Designing a nanobody against a bacterial DUF4303 domain-containing protein

Target sequence: MEWKEVTTKIYESTKRAFGDLMHSRADEQFYAYALYTDSSAMTVVPAANSVQGLERRFTEEEDKSAASLAYYKWATSEWFYEAWQDDEFSHISDELRDYLFSSNFSDQNDEDQYRKRVLQSMIEALKKLDDEGFFGEGEAREKLVLFITLTDDDSAEAVENESAQILNSASAYEKFVGRYENAG

Starting nanobody, numbered sequentially along the chain: QVQLVESGGGLVQAGGSLRLSCAASESNFIIIGMGWFRQAPGPEREFVATIDVESGRTYYRNSVKGRFTISRDNAKNTVYLQMNNMKPEDTAVYYCAARVRKSPYSNERKTYWGQGTQVTVSS

Predicted starting complex, target first:
Amino acid sequence: MEWKEVTTKIYESTKRAFGDLMHSRADEQFYAYALYTDSSAMTVVPAANSVQGLERRFTEEEDKSAASLAYYKWATSEWFYEAWQDDEFSHISDELRDYLFSSNFSDQNDEDQYRKRVLQSMIEALKKLDDEGFFGEGEAREKLVLFITLTDDDSAEAVENESAQILNSASAYEKFVGRYENAG
Amino acid sequence: QVQLVESGGGLVQAGGSLRLSCAASESNFIIIGMGWFRQAPGPEREFVATIDVESGRTYYRNSVKGRFTISRDNAKNTVYLQMNNMKPEDTAVYYCAARVRKSPYSNERKTYWGQGTQVTVSS
């Protein structure tokens, strides 16, 4: 697997998908952008949410508790712009599935290393975009959180926290890592 | 060990349809995904379609999306591939694959393959 090429493809697809979203919803205030995969790391899927998207989704929710709000704010599966332009990523997901199913991992560490490498490529792609100013700078950037997550996996929160620490300022990360502490 | 028994391959005219099926044997292994791959003349086996057992989510190679449908019989660990509007470029040996976990407590995952079934689409 040519991991540098995988990272480049994720970067290009992310730029197109989030660039389209930013243009199409220029009147909305986005607070987070993420990439996610499944527990076997066979997909790469974009997700984003805005204050307006959160309000539209949370208005439909019967449970108005702080815990419920925190869940809808940060669970990418509930985001209004989950999987926006995900067809831009289909060729990447095809290649990941080709590689994974063609690979005979003879021990657990080899497959764990594969999953880690996919997550690293997703982080590297977002970081490259951020370094180029794609997500803005200064105060505008400080209002955004970038992170990686997993669907249907108990380690999702750990992956979110670890990636957010890499991708955001210390101040933004400190707010993010505490995102569920008031949901008692 | 998981054994995969494929059926449904053959010759079809362009624009026609075929349905492949694949049954996984009973085993102590936990099947977490099943799918279809194909290999045309050339070096590379390529992903066609998969289904995740737990979530039921399906995934398709872009070139077959809208023409092929994967489905699974939840009770029998059997997967199907309905192939419609077939084209000469769909000609390949089609392999059933099952991704398994050794036990509920194991992170080890392996892929088992069927013997393959020839699909030929004539123009």

Every structure here is computed, and every statement about binding comes from a prediction of the interface, not a measurement.

1. What does Y59N in the binder's CDR2 do? Result: It is predicted to bind worse than the starting design. Neither has a reliable pose, so contacts cannot explain the loss.

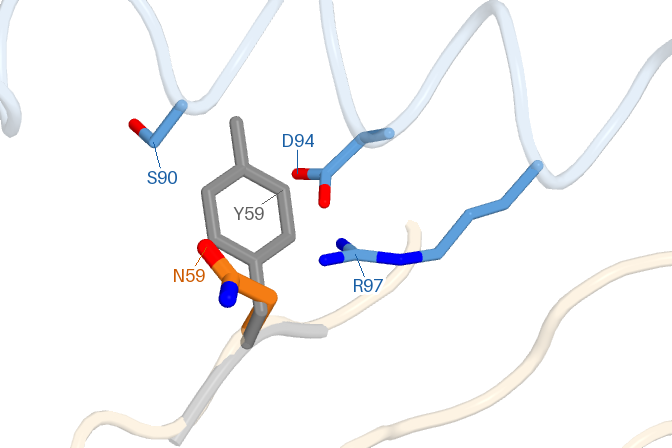
Y59N near target Ser90, Asp94 and Arg97, with the old side chain gray, the new one orange and target residues blue. Here and below, any dashes link polar atoms that lie close in one sampled model; the description keeps to bonds found in a majority of the models.

2. What happens with R99Y, in CDR3? Result: This mutation ranks lower. It trades a positive charge for an aromatic ring, but the pose is again too uncertain to interpret. The starting design remains the parent, the best so far.

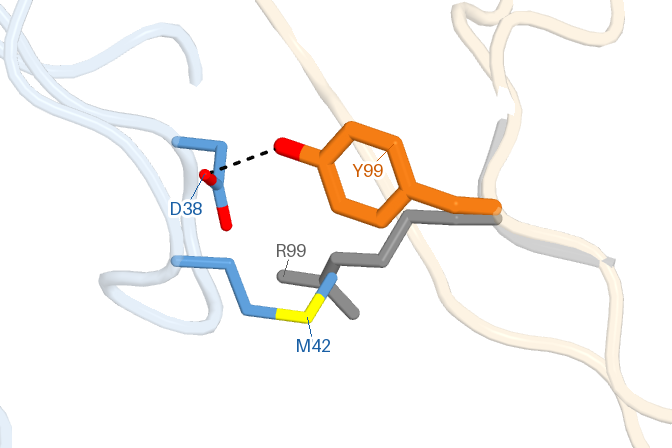
R99Y with target Asp38 and Met42.

3. How does T50I, in CDR2, fare? Result: The design ranks higher and becomes the parent. A credible pose emerges, with Ile50 resting against target Phe101. Replacing threonine's hydroxyl with hydrocarbon probably gives that ring a better partner.

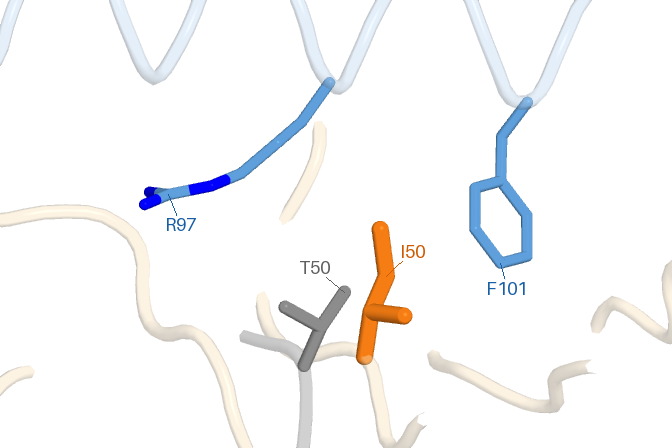
T50I with target Arg97 and Phe101.

4. What comes of T111V, in CDR3? Result: It is predicted to bind better and is carried forward. Thr111 touched target Phe101 and hydrogen-bonded to its backbone. Val111, similar in shape but nonpolar, lies against target Ser102 and keeps a backbone hydrogen bond to target Asn104. Binder Phe37 and Trp113 also reach that serine, and binder Asn62 bonds to target Asp94. Some contacts disappear, including binder Tyr59 with target Thr43, but the new packing seems to outweigh them.

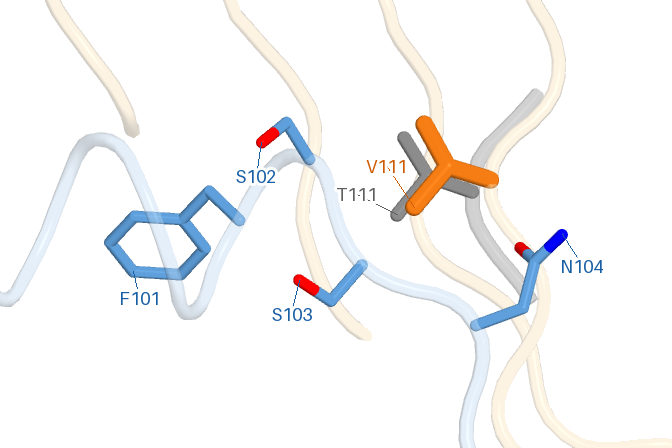
T111V with target Phe101, Ser102 and Asn104.

5. What if CDR3 takes E108N? Result: The variant ranks far lower. Glu108 only grazed target Phe105 and Ser106, whereas the shorter, neutral Asn108 settles against Ser106. Although binder Ile50 and Tyr59 gain contacts, Phe37 and Val111 leave target Ser102, and Asn62 loses its bond to target Asp94. The cost may lie in these indirect changes.

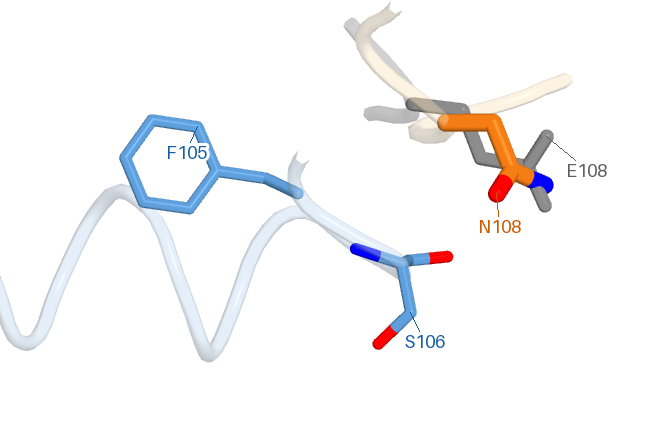
E108N with target Phe105 and Ser106.

6. Where does Y59Q lead? Result: Predicted binding is much worse. Tyr59 lay against target Met42 and Arg97. Gln59 hydrogen-bonds to the arginine but loses the methionine, and the pose shifts, pulling binder Phe47 off target Asp94. A flexible amide is apparently a poor substitute for a broad ring.

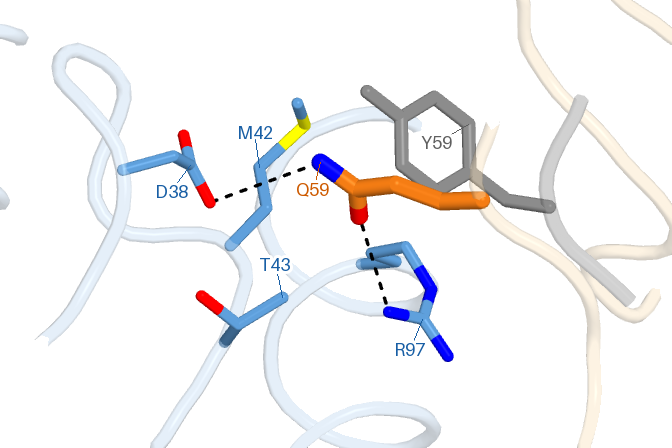
Y59Q with target Met42, Thr43 and Arg97.

7. What is the effect of R109G, in CDR3? Result: It ranks far below the parent. Arg109 formed a salt bridge with target Glu111 and held target Phe105 through packing and a backbone hydrogen bond. With glycine there is no dependable pose, perhaps because the loop loses an anchor and gains flexibility.

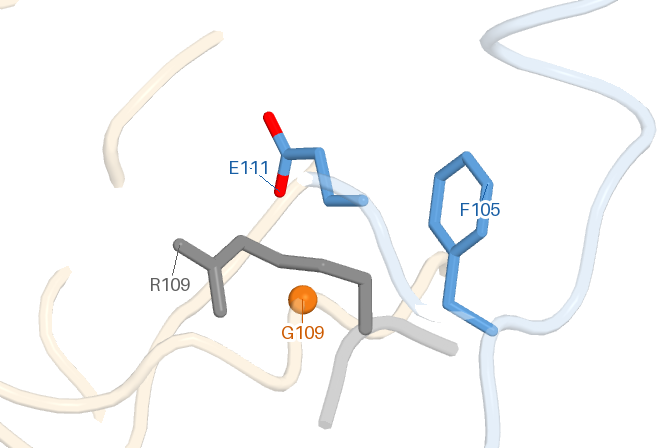
R109G with target Phe105 and Glu111.

8. How does V111N compare with the parent? Result: The asparagine version is predicted to bind worse. It touches target Phe101 instead of Ser102 and lacks valine's backbone bond to target Asn104. Binder Phe37 and Trp113 also let go of the serine. Valine has now outranked two polar residues, suggesting that this position prefers a nonpolar one.

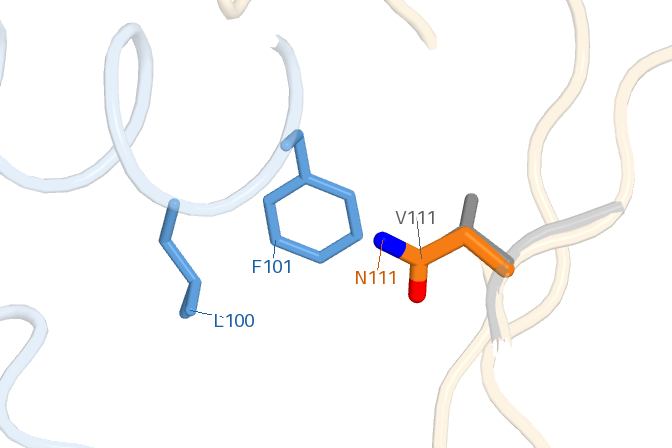
V111N with target Leu100 and Phe101.

9. What do Y59Q and E108N do together? Result: The pair ranks far lower, as each did alone. The parent's contacts from Tyr59 to target Met42 and Arg97 give way to an uncertain pose, and neither mutation makes up for the other.

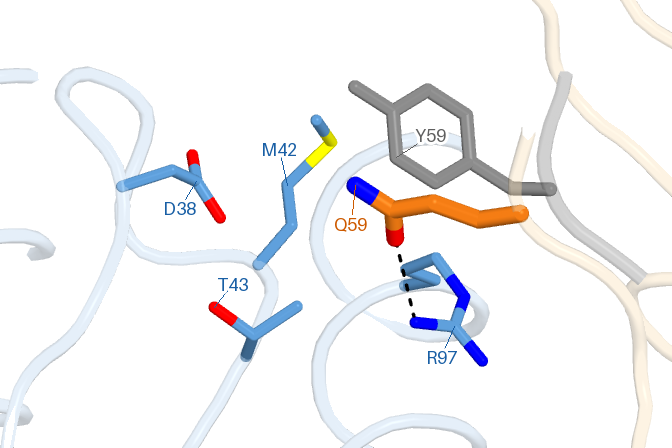
Y59Q with target Met42, Thr43 and Arg97.

10. What follows from R99L? Result: The design is predicted to bind much worse. Arg99 both leaned on target Phe101 and paired with target Glu111. Leucine offers hydrocarbon but no charge, and no trustworthy pose remains, which suggests that the salt bridge matters.

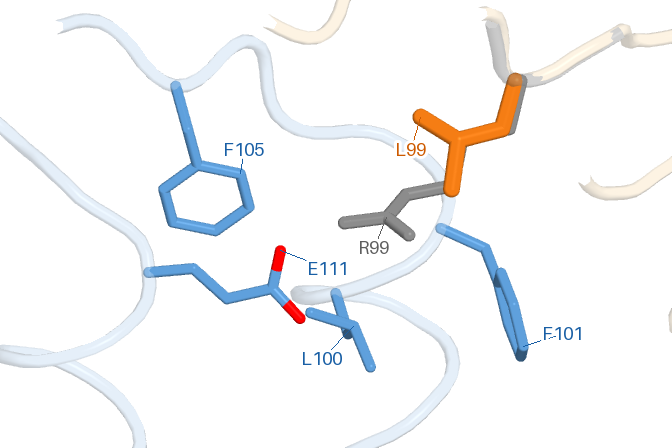
R99L with target Phe101 and Glu111.

11. And R99E, which reverses the charge? Result: This ranks far lower. Glu99 still touches target Phe101 but cannot pair with target Glu111, and binder Arg109 loses its hold on target Phe105. Contact with the Phe101 ring does not seem enough without the positive charge.

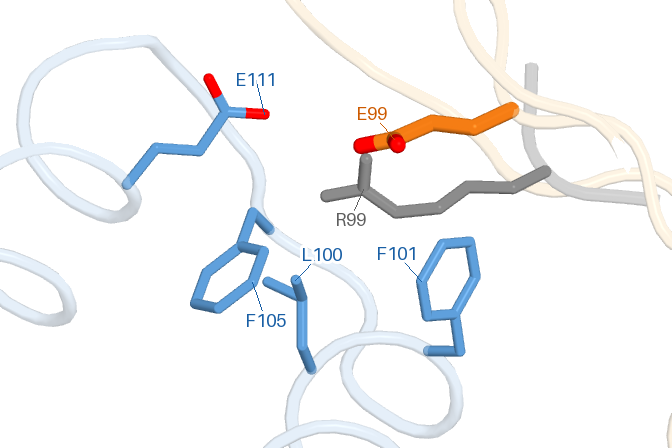
R99E with target Phe101, Phe105 and Glu111.

12. What happens when D52E, in CDR2, accompanies E108N? Result: Predicted binding is far worse. In the parent, Asp52 had no lasting target contact and Glu108 only slight ones. The variant has no reliable pose. Since E108N alone caused a large drop, the part played by D52E is unclear.

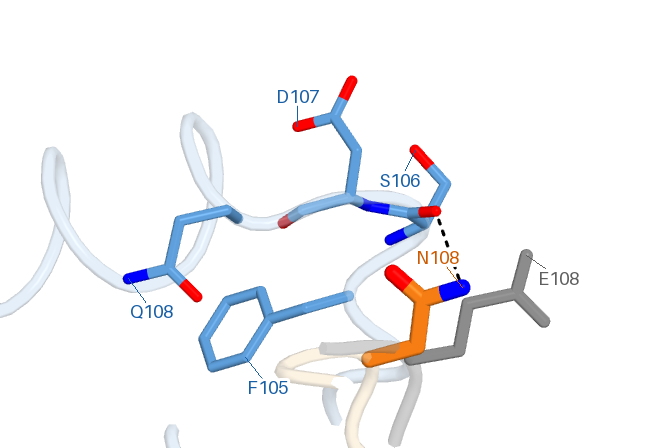
E108N with target Phe105, Ser106, Asp107 and Gln108.

13. How about G33E, in CDR1, combined with R109G? Result: The pair ranks higher and becomes the parent. Gly33 made no steady contact, while Glu33 hydrogen-bonds to target Ser40 and lies against Met42. Gly109 gives up arginine's salt bridge and its hold on target Phe105, but bonds through its backbone to target Glu111. The pose shifts: binder Ile50 reaches target Arg97, Tyr59 reaches target Thr43 and Ala97 meets target Phe101, while binder Phe37 and Val111 leave target Ser102. Because R109G alone ranked far lower, Glu33 probably drives the gain, though it is never tried alone and may need the glycine.

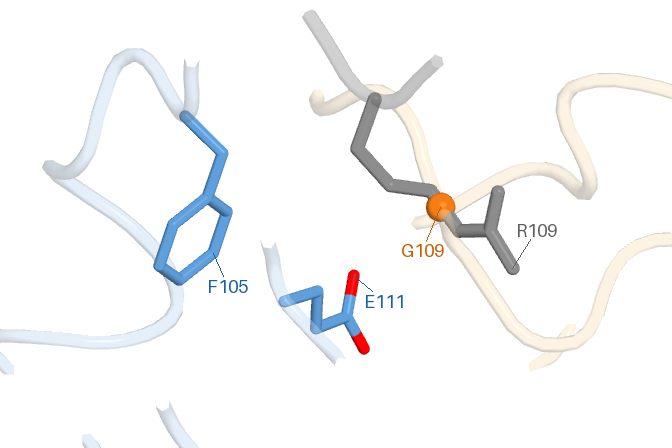
R109G with target Phe105 and Glu111.

14. What do D52E and E108N do on this parent? Result: They are predicted to bind worse, in a different pose. The previously unengaged position 52 now forms a salt bridge with target Arg97. Glu108 sat against target Glu111, near the like-charged Asp110. Asn108 lands elsewhere, packing against target Asp86, Phe89 and Ser90 and hydrogen-bonding to Ser93 and the backbones of Val44 and Asp86. These new bonds apparently do not repay the loss of the parent's arrangement.

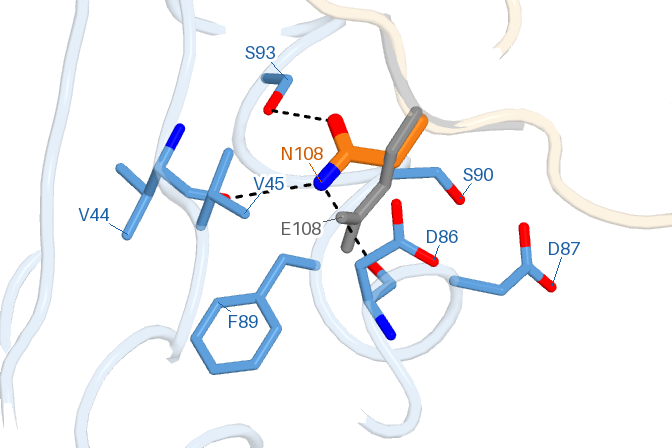
E108N with target Val44, Asp86, Phe89, Ser90 and Ser93.

15. What about two aromatic mutations, I50F and E108Y? Result: The variant ranks far lower. Ile50 touched target Met42, Arg97 and Phe101, but Phe50 keeps only the last. Tyr108 lies against target Asp107 and Gln108 instead of Glu111, and binder Arg61 loses its salt bridge to target Asp94. The ring at position 50 may be too bulky, but the two effects cannot be separated.

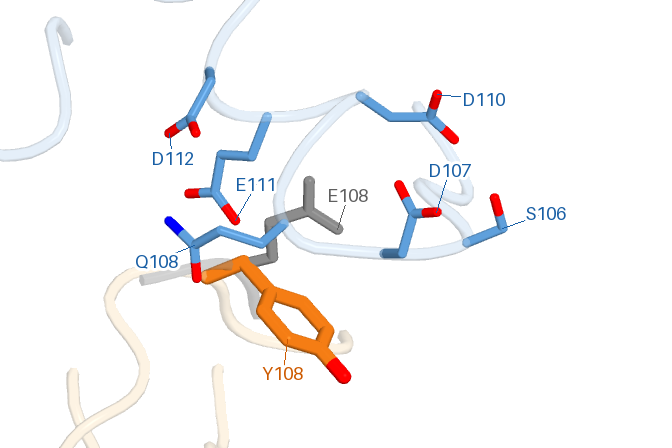
E108Y with target Asp107, Gln108, Asp110 and Glu111.

16. How do Y59Q and E108N fare on the current parent? Result: Much worse binding is predicted. Tyr59 covered target Met42, Thr43 and Arg97, whereas Gln59, in a different pose, meets target Phe101. Asn108 moves to the patch around target Asp86, as in round 14, hinting that this shared mutation causes the rearrangement.

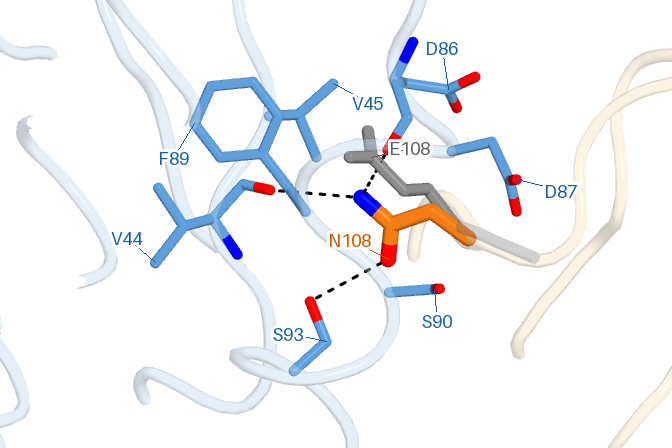
E108N with target Val44, Asp86, Phe89, Ser90 and Ser93.

17. What does E108N do here by itself? Result: It ranks far lower. Asn108 again leaves target Glu111 for the Asp86 patch, so this mutation suffices to change the pose. Removing an apparent charge repulsion brings no benefit, and the contacts do not fully explain why. The smaller drop in round 14 suggests that Glu52's salt bridge softens the loss.

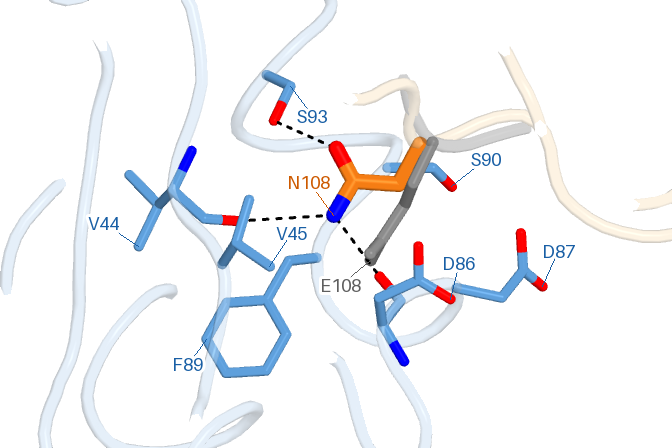
E108N with target Val44, Asp86, Phe89, Ser90 and Ser93.

18. What comes of T58R, in CDR2, together with R99F? Result: The design is predicted to bind far worse and has no reliable pose. Thr58 made no steady contact, but Arg99 hydrogen-bonded to target Ser40, lay against Leu100 and Phe101, and paired with Glu111. Phenylalanine can supply neither polar interaction. That fits the other losses at position 99, although T58R may contribute.

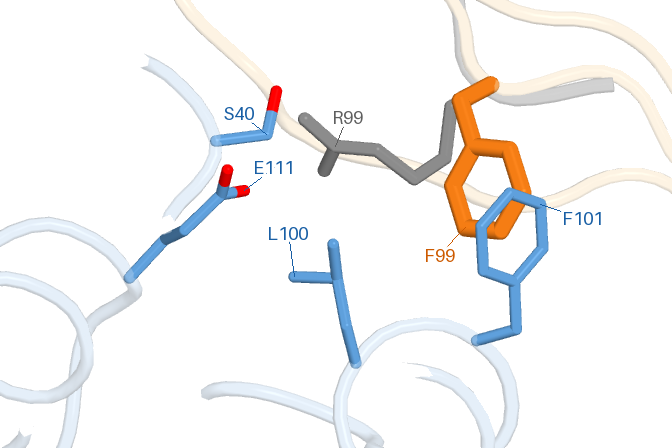
R99F with target Ser40, Leu100, Phe101 and Glu111.

The best design comes from round 13 and carries G33E, T50I, R109G and T111V. It ranks far above the start, and its predicted interface is moderately confident.

Final sequence: QVQLVESGGGLVQAGGSLRLSCAASESNFIIIEMGWFRQAPGPEREFVAIIDVESGRTYYRNSVKGRFTISRDNAKNTVYLQMNNMKPEDTAVYYCAARVRKSPYSNEGKVYWGQGTQVTVSS

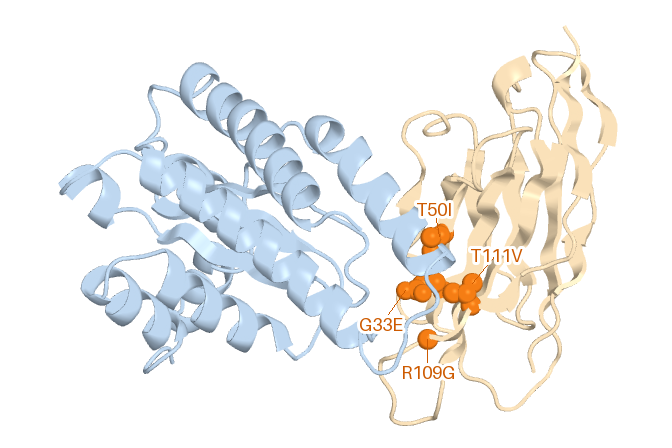
The final complex, with the target pale blue, the binder pale orange and the side chains that differ from the start as orange spheres.

What does this target want from a binder? The predictions favor nonpolar side chains around target Phe101, supplied by binder Ile50 and Val111 along with Phe37, Ala97 and Trp113. They favor arginine at binder position 99, where it combines packing with a salt bridge to target Glu111, and tyrosine at 59, spread across target Met42, Thr43 and Arg97. Binder Glu33, reaching target Ser40, is favored in combination with Gly109. Binder Arg57, Arg61 and Lys65 pair with target Asp152, Asp94 and Asp87 respectively, though no round tests them.

The predictions argue against replacing binder Arg99, putting an amide at 59 or a polar residue at 111, and removing Arg109 without G33E. They also favor keeping binder Glu108 despite its acidic neighbors on the target, since every variant that replaces it ranks lower.